Antibody variants against a DUF6894 domain-containing protein

The target is a DUF6894 domain-containing protein from Rhizobiaceae: MPLTEMHRYFFHIRECNGLELDDEGIEFADDVAARFGAISAAKEMVVEAVTCDLKIDGRQLEVMSASGELVAVIPLRSVIKV

The starting antibody Fv, with VH and VL each numbered sequentially: VH: QVQLQESGPGLVKPSETLSLTCTVSGFSVSKANLHWVRQAPGKGLEWLGVIYESGSINYNTPFTSRLTISVDTSKNQFSLKLSSVTAADTAVYYCARVEHGAFEHWGQGTLVTVSS VL: EIVLTQSPDFQSVTPKEKVTITCRASQSVFTSLHWYQQKPDQSPKLLIKHADTLESGIPSRFSGSGSGTDFTLTINSLEAEDAATYYCQQVQKNRYTFGQGTKLEIK

Predicted complex (target, then binder):
């Protein structure tokens, strides 16, 4: 018996001159789960940027539902606690 | 290569049902979010409803009681039926494929006139 | 329901001028705001998606900006073929709505 319905979310990356689209998407149970997944993805992106001497700047993840609605916005800088 | 085309009667009598079909090519109707939009002569764009890739359907509130959207996967088509039409339903009807909330691909539109 | 209000409704413009069209949402739509051009007897054509992202094949004189409730479409140096009606569009709570349109004509 299935315990949860899954929904597809897209983790787009906002650059200064546009949005880089995630055309594949990732399935999560709900908006809350997708938001937590996006925070985790943002942390991985920050680690990679630091490791490769890349700038984090004002980039952010924009979490989009299958209908095209944004359900969360996660600036990469927000996952850094200093 | 992605194409959508509306077809159906151009004239419908008041109180009858308006029925349109959108034939798509370059993709499967089951793998896209597909919408109907209309535009009364000289007026703006009005969203009617969507059938999502998941099979879920959502109608614009004023049309909930009169509008039916359906899919025929074997013919690669999706359809609109609007019941109990009046002169206010005279419009150009568009089918469209929406990607990430943006209407990326539009059919050419078909004018439906409701007149007695 | 979220209402999109465009300004102006109509504008007569001179070629080579900079044209600005605004779209105001009654509630935040974040950056889920898209712009379309519609010429007479044609289907709408997507110009700008996600507030600021230029659609492939659209001239660079078009640009978009904004987030939340206030959005702007800019045509940096108007061409004669830009005479058209422009619409903004959003999606929230599984409802898709369009602005009332802005008609641009050449003087």
């Amino acid at each position: 018996m299935p315990l949860t319905e899954m929904h597809r979310y897209f983790f787009h990356i906002r650059e200064c001159n546009g949005l880089e689209l995630d055309d594949e998407g990732i399935e999560f149970a709900d908006d809350v789960a997708a938001r937590f997944g996006a925070i985790s993805a943002a942390k991985e992106m920050v680690v990679e940027a630091v490791t490769c001497d890349l700038k984090i700047d004002g980039r952010q993840l924009e979490v989009m539902s299958a209908s095209g609605e944004l359900v969360a916005v996660i600036p990469l800088r927000s996952v850094i606690k200093v | 290569q992605v194409q959508l085309q509306e077809s159906g009667p151009g004239l419908v009598k008041p109180s009858e049902t308006l029925s349109l079909t959108c034939t798509v090519s370059g993709f499967s109707v089951s793998k896209a979010n597909l919408h109907w939009v209309r535009q009364a002569p000289g007026k703006g764009l009005e969203w009617l409803g969507v059938i999502y890739e998941s099979g879920s359907i959502n109608y614009n509130t004023p049309f909930t009681s009169r509008l039916t959207i359906s899919v025929d996967t074997s013919k690669n088509q999706f359809s609109l039926k609007l019941s109990s039409v009046t002169a206010a339903d005279t419009a150009v009807y568009y089918c469209a494929r929406v990607e990430h909330g943006a209407f990326e691909h539009w059919g050419q539109g078909t004018l439906v006139t409701v007149s007695s | 329901e979220i209402v999109l209000t465009q300004s102006p409704d109509f504008q007569s413009v001179t070629p080579k001028e900079k044209v600005t069209i605004t779209c105001r949402a009654s509630q935040s739509v974040f950056t889920s705001l898209h712009w379309y051009q519609q010429k007479p007897d044609q289907s709408p054509k997507l110009l700008i998606k996600h507030a600021d992202t230029l659609e492939s094949g659209i001239p660079s004189r078009f640009s978009g900006s904004g987030s939340g409730t206030d959005f702007t479409l800019t045509i940096n140096s108007l061409e004669a073929e830009d005479a058209a009606t422009y619409y903004c569009q959003q999606v929230q709570k599984n409802r898709y709505t369009f602005g009332q349109g802005t008609k641009l004509e050449i003087k």

All structures and binding effects here are computed predictions, and experiments might show something different.

1. VL S32 in CDR-L1 hydrogen-bonds to the backbone of target G68, and VL Y96 in CDR-L3 to that of target S67. Tighter or looser binding after VL S32R and Y96K? Far looser, by prediction, so the starting design remains the template. No reliable complex emerges. Long, positively charged side chains may be poor partners for this loop's backbone, though neither change can be blamed alone.

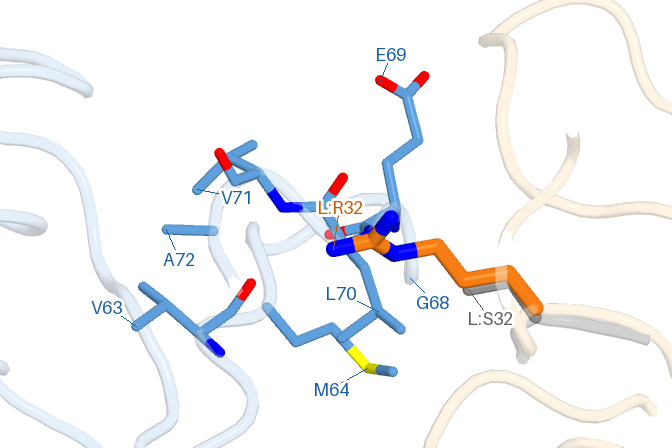
VL S32R is laid onto the template's pose near target M64, G68, E69 and L70, with the old side chain gray, the new one orange and the target blue. Only one of the repeated predictions is pictured each time, with dashes for its possible hydrogen bonds; the description keeps to bonds found in a majority of the models.

2. VL T53 in CDR-L2 hydrogen-bonds to the backbone of target L19, as VL S32 does to target G68. Does combining VL S32D with T53V undermine what the template does well? Yes, predicted binding falls sharply, and the pair is dropped. The variant has no dependable placement on the target. Both changes remove a hydroxyl, and either could be responsible.

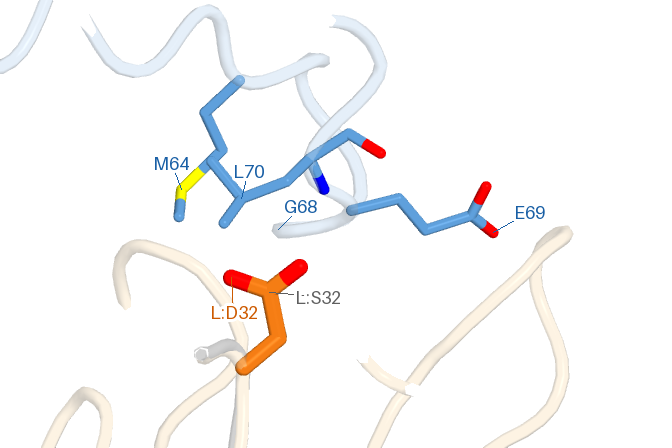
VL S32D is overlaid on the template's pose beside target M64, G68, E69 and L70.

3. VH G101 in CDR-H3 just grazes target S67 and G68, on the loop that VL S32 bonds to. Would VH G101L with VL S32M be expected to raise or lower binding? Lower it greatly, most likely, and the template stands. The binding mode becomes uncertain, perhaps because two bulky side chains now need room where small ones lie against the target.

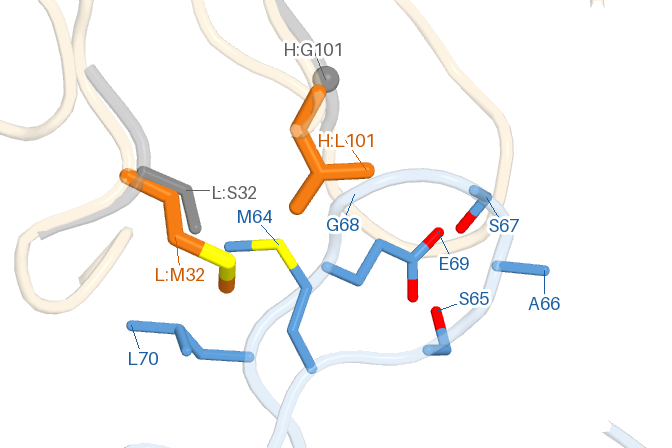
VH G101L and VL S32M are placed on the template's pose along target M64 to L70.

4. Can VL T53V alone, giving up threonine's hydrogen bond to the backbone of target L19, be regarded as beneficial? Yes, the predicted benefit is large, and this variant becomes the template. Valine rests against target L19, while VL S32 gains packing with target L70 and VL V91 with target S67. A nonpolar group of threonine's shape seems to suit this strand leucine, which casts suspicion on VL S32D in variant 2.

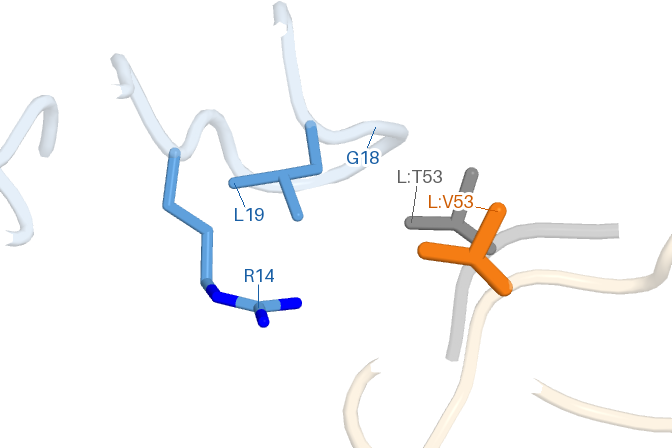
VL T53V is shown with target R14, G18 and L19.

5. VL Q92 in CDR-L3 lies against target E69. What would you expect VL Q92R to do to binding, if anything? Probably weaken it severely, the prediction says, so glutamine stays. Arginine beside glutamate suggests a salt bridge, yet no trustworthy complex is found. Its length or charge may fit poorly here, but there are no contacts to settle the matter.

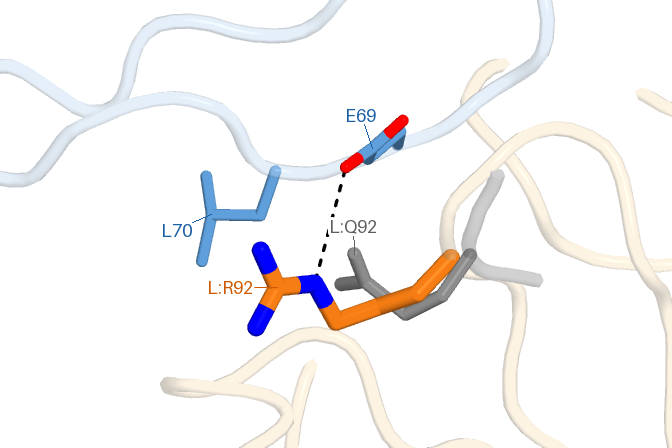
VL Q92R appears beside target E69 and L70.

6. VL V91 in CDR-L3 nestles against target S67 and G68. Is binding tighter or looser with VL V91H? Much looser, as modelled, and the template is unchanged. The antibody cannot be placed with confidence. A plausible reading is that the larger, more polar ring does not fit where compact valine meets the loop.

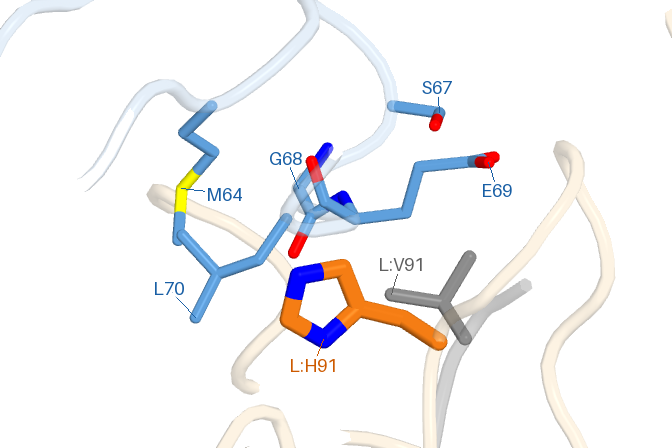
VL V91H is superimposed on the template's pose near target S67, G68 and E69.

7. VL T31 in CDR-L1 hydrogen-bonds to target R14 and E62, and also leans on that arginine. Does VL T31D undermine this arrangement? Yes, computed binding suffers badly, so threonine is retained. No convincing bound structure results. Aspartate might attract the arginine, but it cannot donate a hydrogen bond as a hydroxyl does, and it probably repels the glutamate.

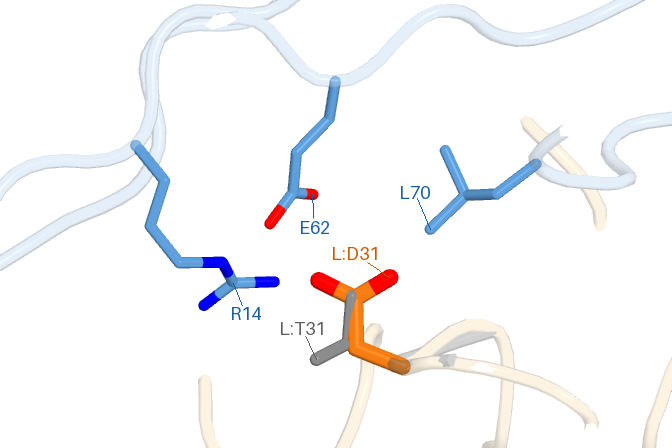
VL T31D is laid onto the template's pose with target R14, E62 and L70.

8. VL R95 in CDR-L3 makes no lasting contact with the target. Should VL R95I raise or lower predicted binding? Raise it, most likely, and the change joins the template. Isoleucine has no lasting contact either, so the interface does not explain the gain. An indirect effect on the loop's shape or charge is possible.

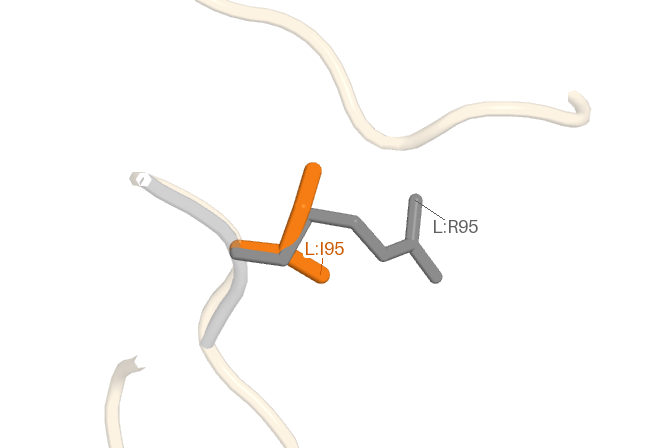
VL R95I is shown with no target residue near enough to draw.

9. VH G101 only brushes target S67 and G68. Can the modest enlargement VH G101S be counted as helpful? No, it is predicted to be very harmful, and glycine stays. Even this small side chain leaves the complex uncertain. The position may have no spare room, or CDR-H3 may need a backbone conformation that favors glycine.

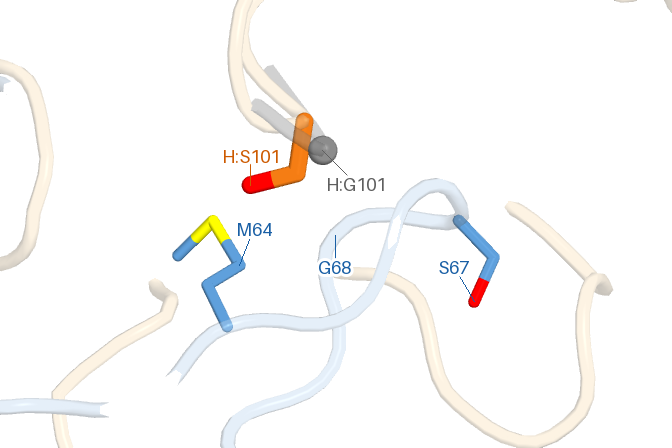
VH G101S is drawn near target M64, S67 and G68.

10. VL Y96 now both hydrogen-bonds to the backbone of target S67 and presses against that residue. What, if anything, should VL Y96H do to affinity? Weaken it greatly, by prediction, so the template keeps tyrosine. Histidine scarcely reaches target S67, presumably because it is too short. New contacts, from VL H50 to target M64 and a hydrogen bond from VL N94 to target S67, do not compensate.

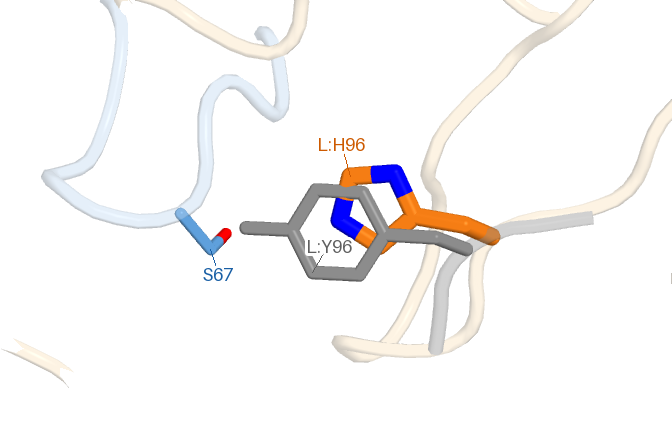
VL Y96H is shown next to target S67.

11. Tighter or looser after VH G101Q, which puts a long polar side chain where glycine skims target S67 and G68? Far looser in the prediction, and the change is set aside. No credible pose is found. As serine also fares badly, the likelier trouble is having a side chain here at all.

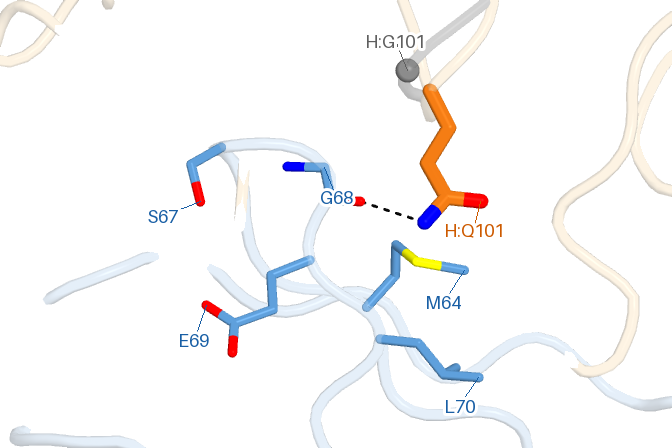
VH G101Q appears with target M64 and S67 to L70.

12. Does VL T31I, which keeps threonine's branching but replaces the hydroxyl beside its hydrogen-bond partners, target R14 and E62, undercut the template? Yes, modelled binding drops steeply, and threonine remains. Isoleucine makes only glancing contact with target R14, E62 and L70. Packing is also lost between VH H100 and target M64, VL F30 and target V73, and VL S32 and target L70, although VL H50 gains target M64 and the VL N94 backbone bonds to target E69. Taken with the aspartate result, this suggests a need for a small, neutral hydrogen-bonding group.

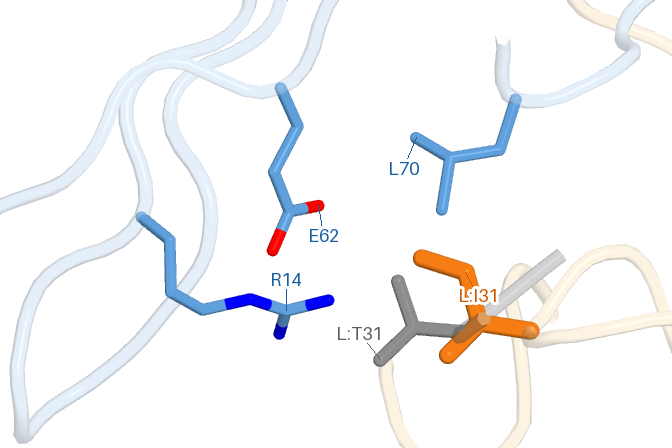
VL T31I is drawn with target R14, E62 and L70.

13. VL S32 bonds to the backbone of target G68 and sits against target L70. Would VL S32D by itself be expected to raise or lower binding? Lower it, by a wide margin, so serine stays. The variant finds no well-defined position. Aspartate cannot donate to a backbone carbonyl and brings charge next to a leucine. Like arginine and methionine, tried only in pairs, it may also simply be too large.

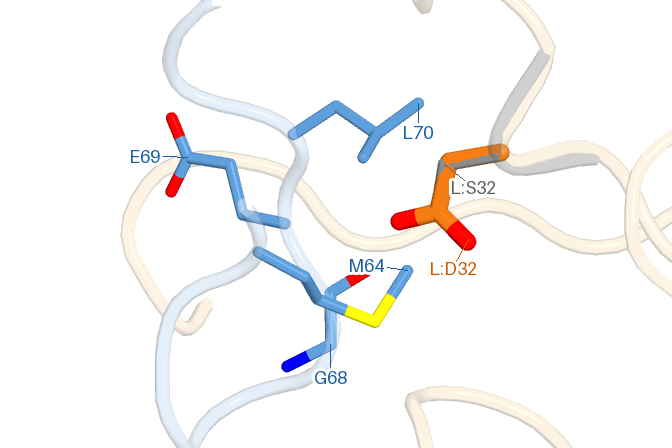
VL S32D is set on the template's pose near target M64, G68, E69 and L70.

14. In CDR-L3, VL Q92 packs against target E69, while VL N94 lightly touches target S67 and E69. Are VL Q92S and N94D together beneficial? Yes, predicted binding improves, and both enter the template. Serine now only grazes target E69, and aspartate only target S67. These sparser contacts do not account for the gain, and neither change can take the credit alone.

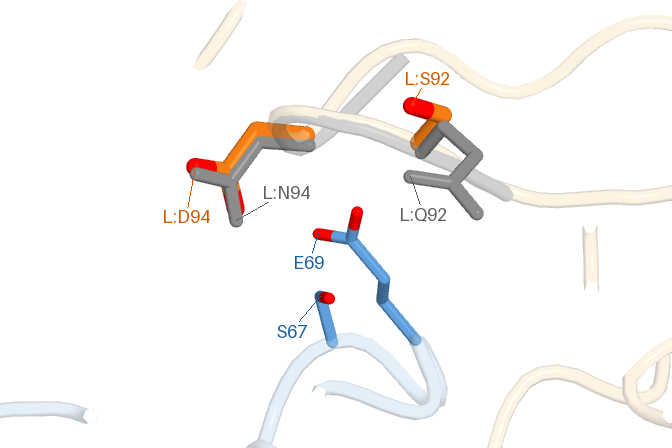
VL Q92S and N94D are shown with target S67 and E69.

15. VL H50 in CDR-L2 bonds through its backbone to target R14 and lies against target L19 and L21, while VL V91 covers target S67 to E69. What would you expect from VL H50L with V91H? Much weaker binding is predicted, and the template holds. There is no reliable complex to inspect. VL V91H is already damaging alone, so we learn little about the leucine.

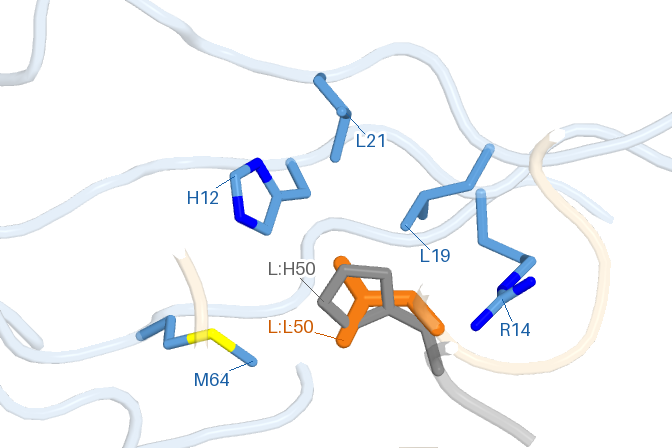
VL H50L appears among target H12, R14, L19, L21 and M64.

16. VL F30 in CDR-L1 spans target L70 and V73. Tighter or looser with VL F30T? Looser, as computed, so phenylalanine is kept. Threonine still meets target L70 but misses V73. VL T31 loses its hydrogen bond to target E62, and VL S32 trades packing against target L70 for a bond to its backbone. The broad ring probably covers this hydrophobic patch better.

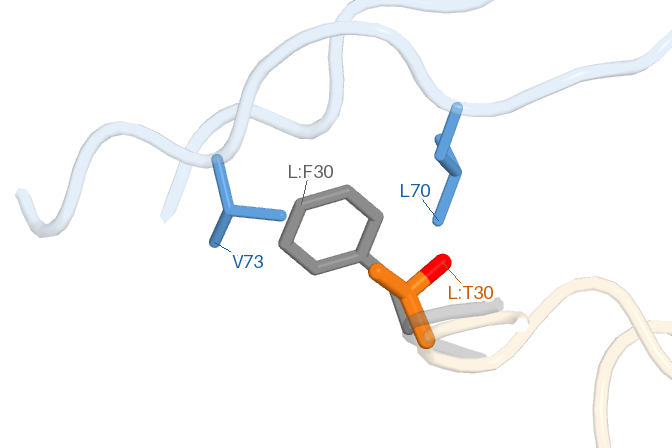
VL F30T is shown beside target L70 and V73.

17. VH Y52 in CDR-H2 rests on target S67, and VL V91 on target S67 to E69. Do VH Y52N and VL V91L undermine the template's hold on this loop? Yes, the predicted loss is large, and neither is kept. The bound arrangement is left in doubt. Removing the aromatic surface, crowding the loop with leucine, or both could be the cause.

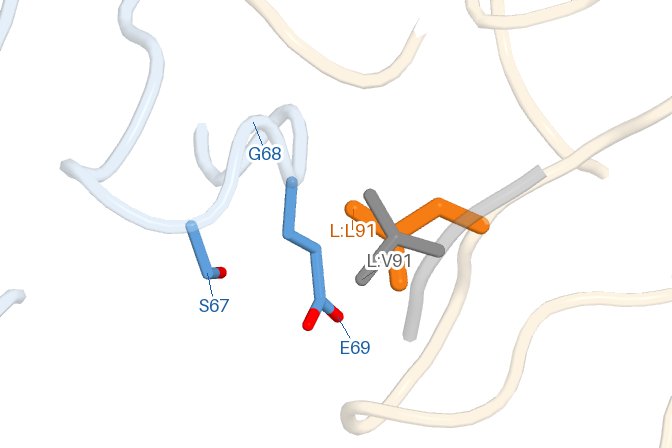
VL V91L is drawn against target S67, G68 and E69.

The best design overall carries VL T53V, Q92S, N94D and R95I, has a confidently modelled interface, and is predicted to bind far better than the start: VH: QVQLQESGPGLVKPSETLSLTCTVSGFSVSKANLHWVRQAPGKGLEWLGVIYESGSINYNTPFTSRLTISVDTSKNQFSLKLSSVTAADTAVYYCARVEHGAFEHWGQGTLVTVSS VL: EIVLTQSPDFQSVTPKEKVTITCRASQSVFTSLHWYQQKPDQSPKLLIKHADVLESGIPSRFSGSGSGTDFTLTINSLEAEDAATYYCQQVSKDIYTFGQGTKLEIK

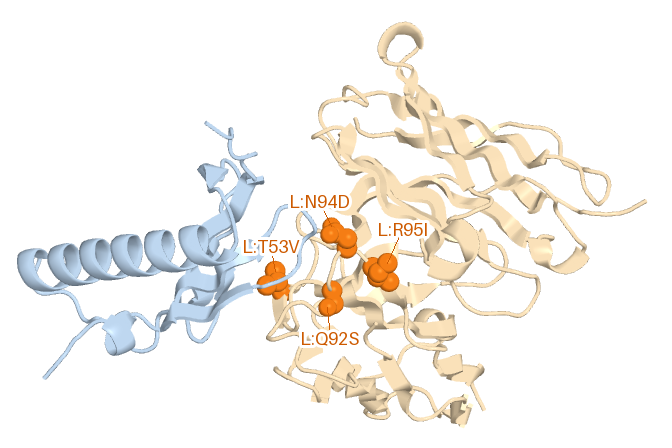
The whole final complex shows the target in pale blue and the binder in pale orange, with side chains that differ from the start as orange spheres.

What, then, does this target want? Along its loop from A66 to L70, the predictions favor compact residues: glycine at VH 101, serine at VL 32 and valine at VL 91, with tyrosine at VL 96 to reach the backbone of target S67. VH N33, VH Y52 and the VL K93 backbone also hold this loop.

On the strands, they favor threonine at VL 31 for target R14 and E62, phenylalanine at VL 30 to reach target V73, and nonpolar valine at VL 53 against target L19. VL D52 forms a salt bridge with target R14, VL H50 covers target L19 and L21, and VH H100 meets target F10, H12, L21, D23 and M64, though none of these three is tested alone.

The lightly engaged VL positions 92, 94 and 95 offer room for change, with serine and aspartate favored as a pair, followed by isoleucine. The predictions argue against arginine at VL 92, added bulk against the target loop, shorter side chains at VL 30 and 96, and giving up the hydroxyls at VL 31 and 32.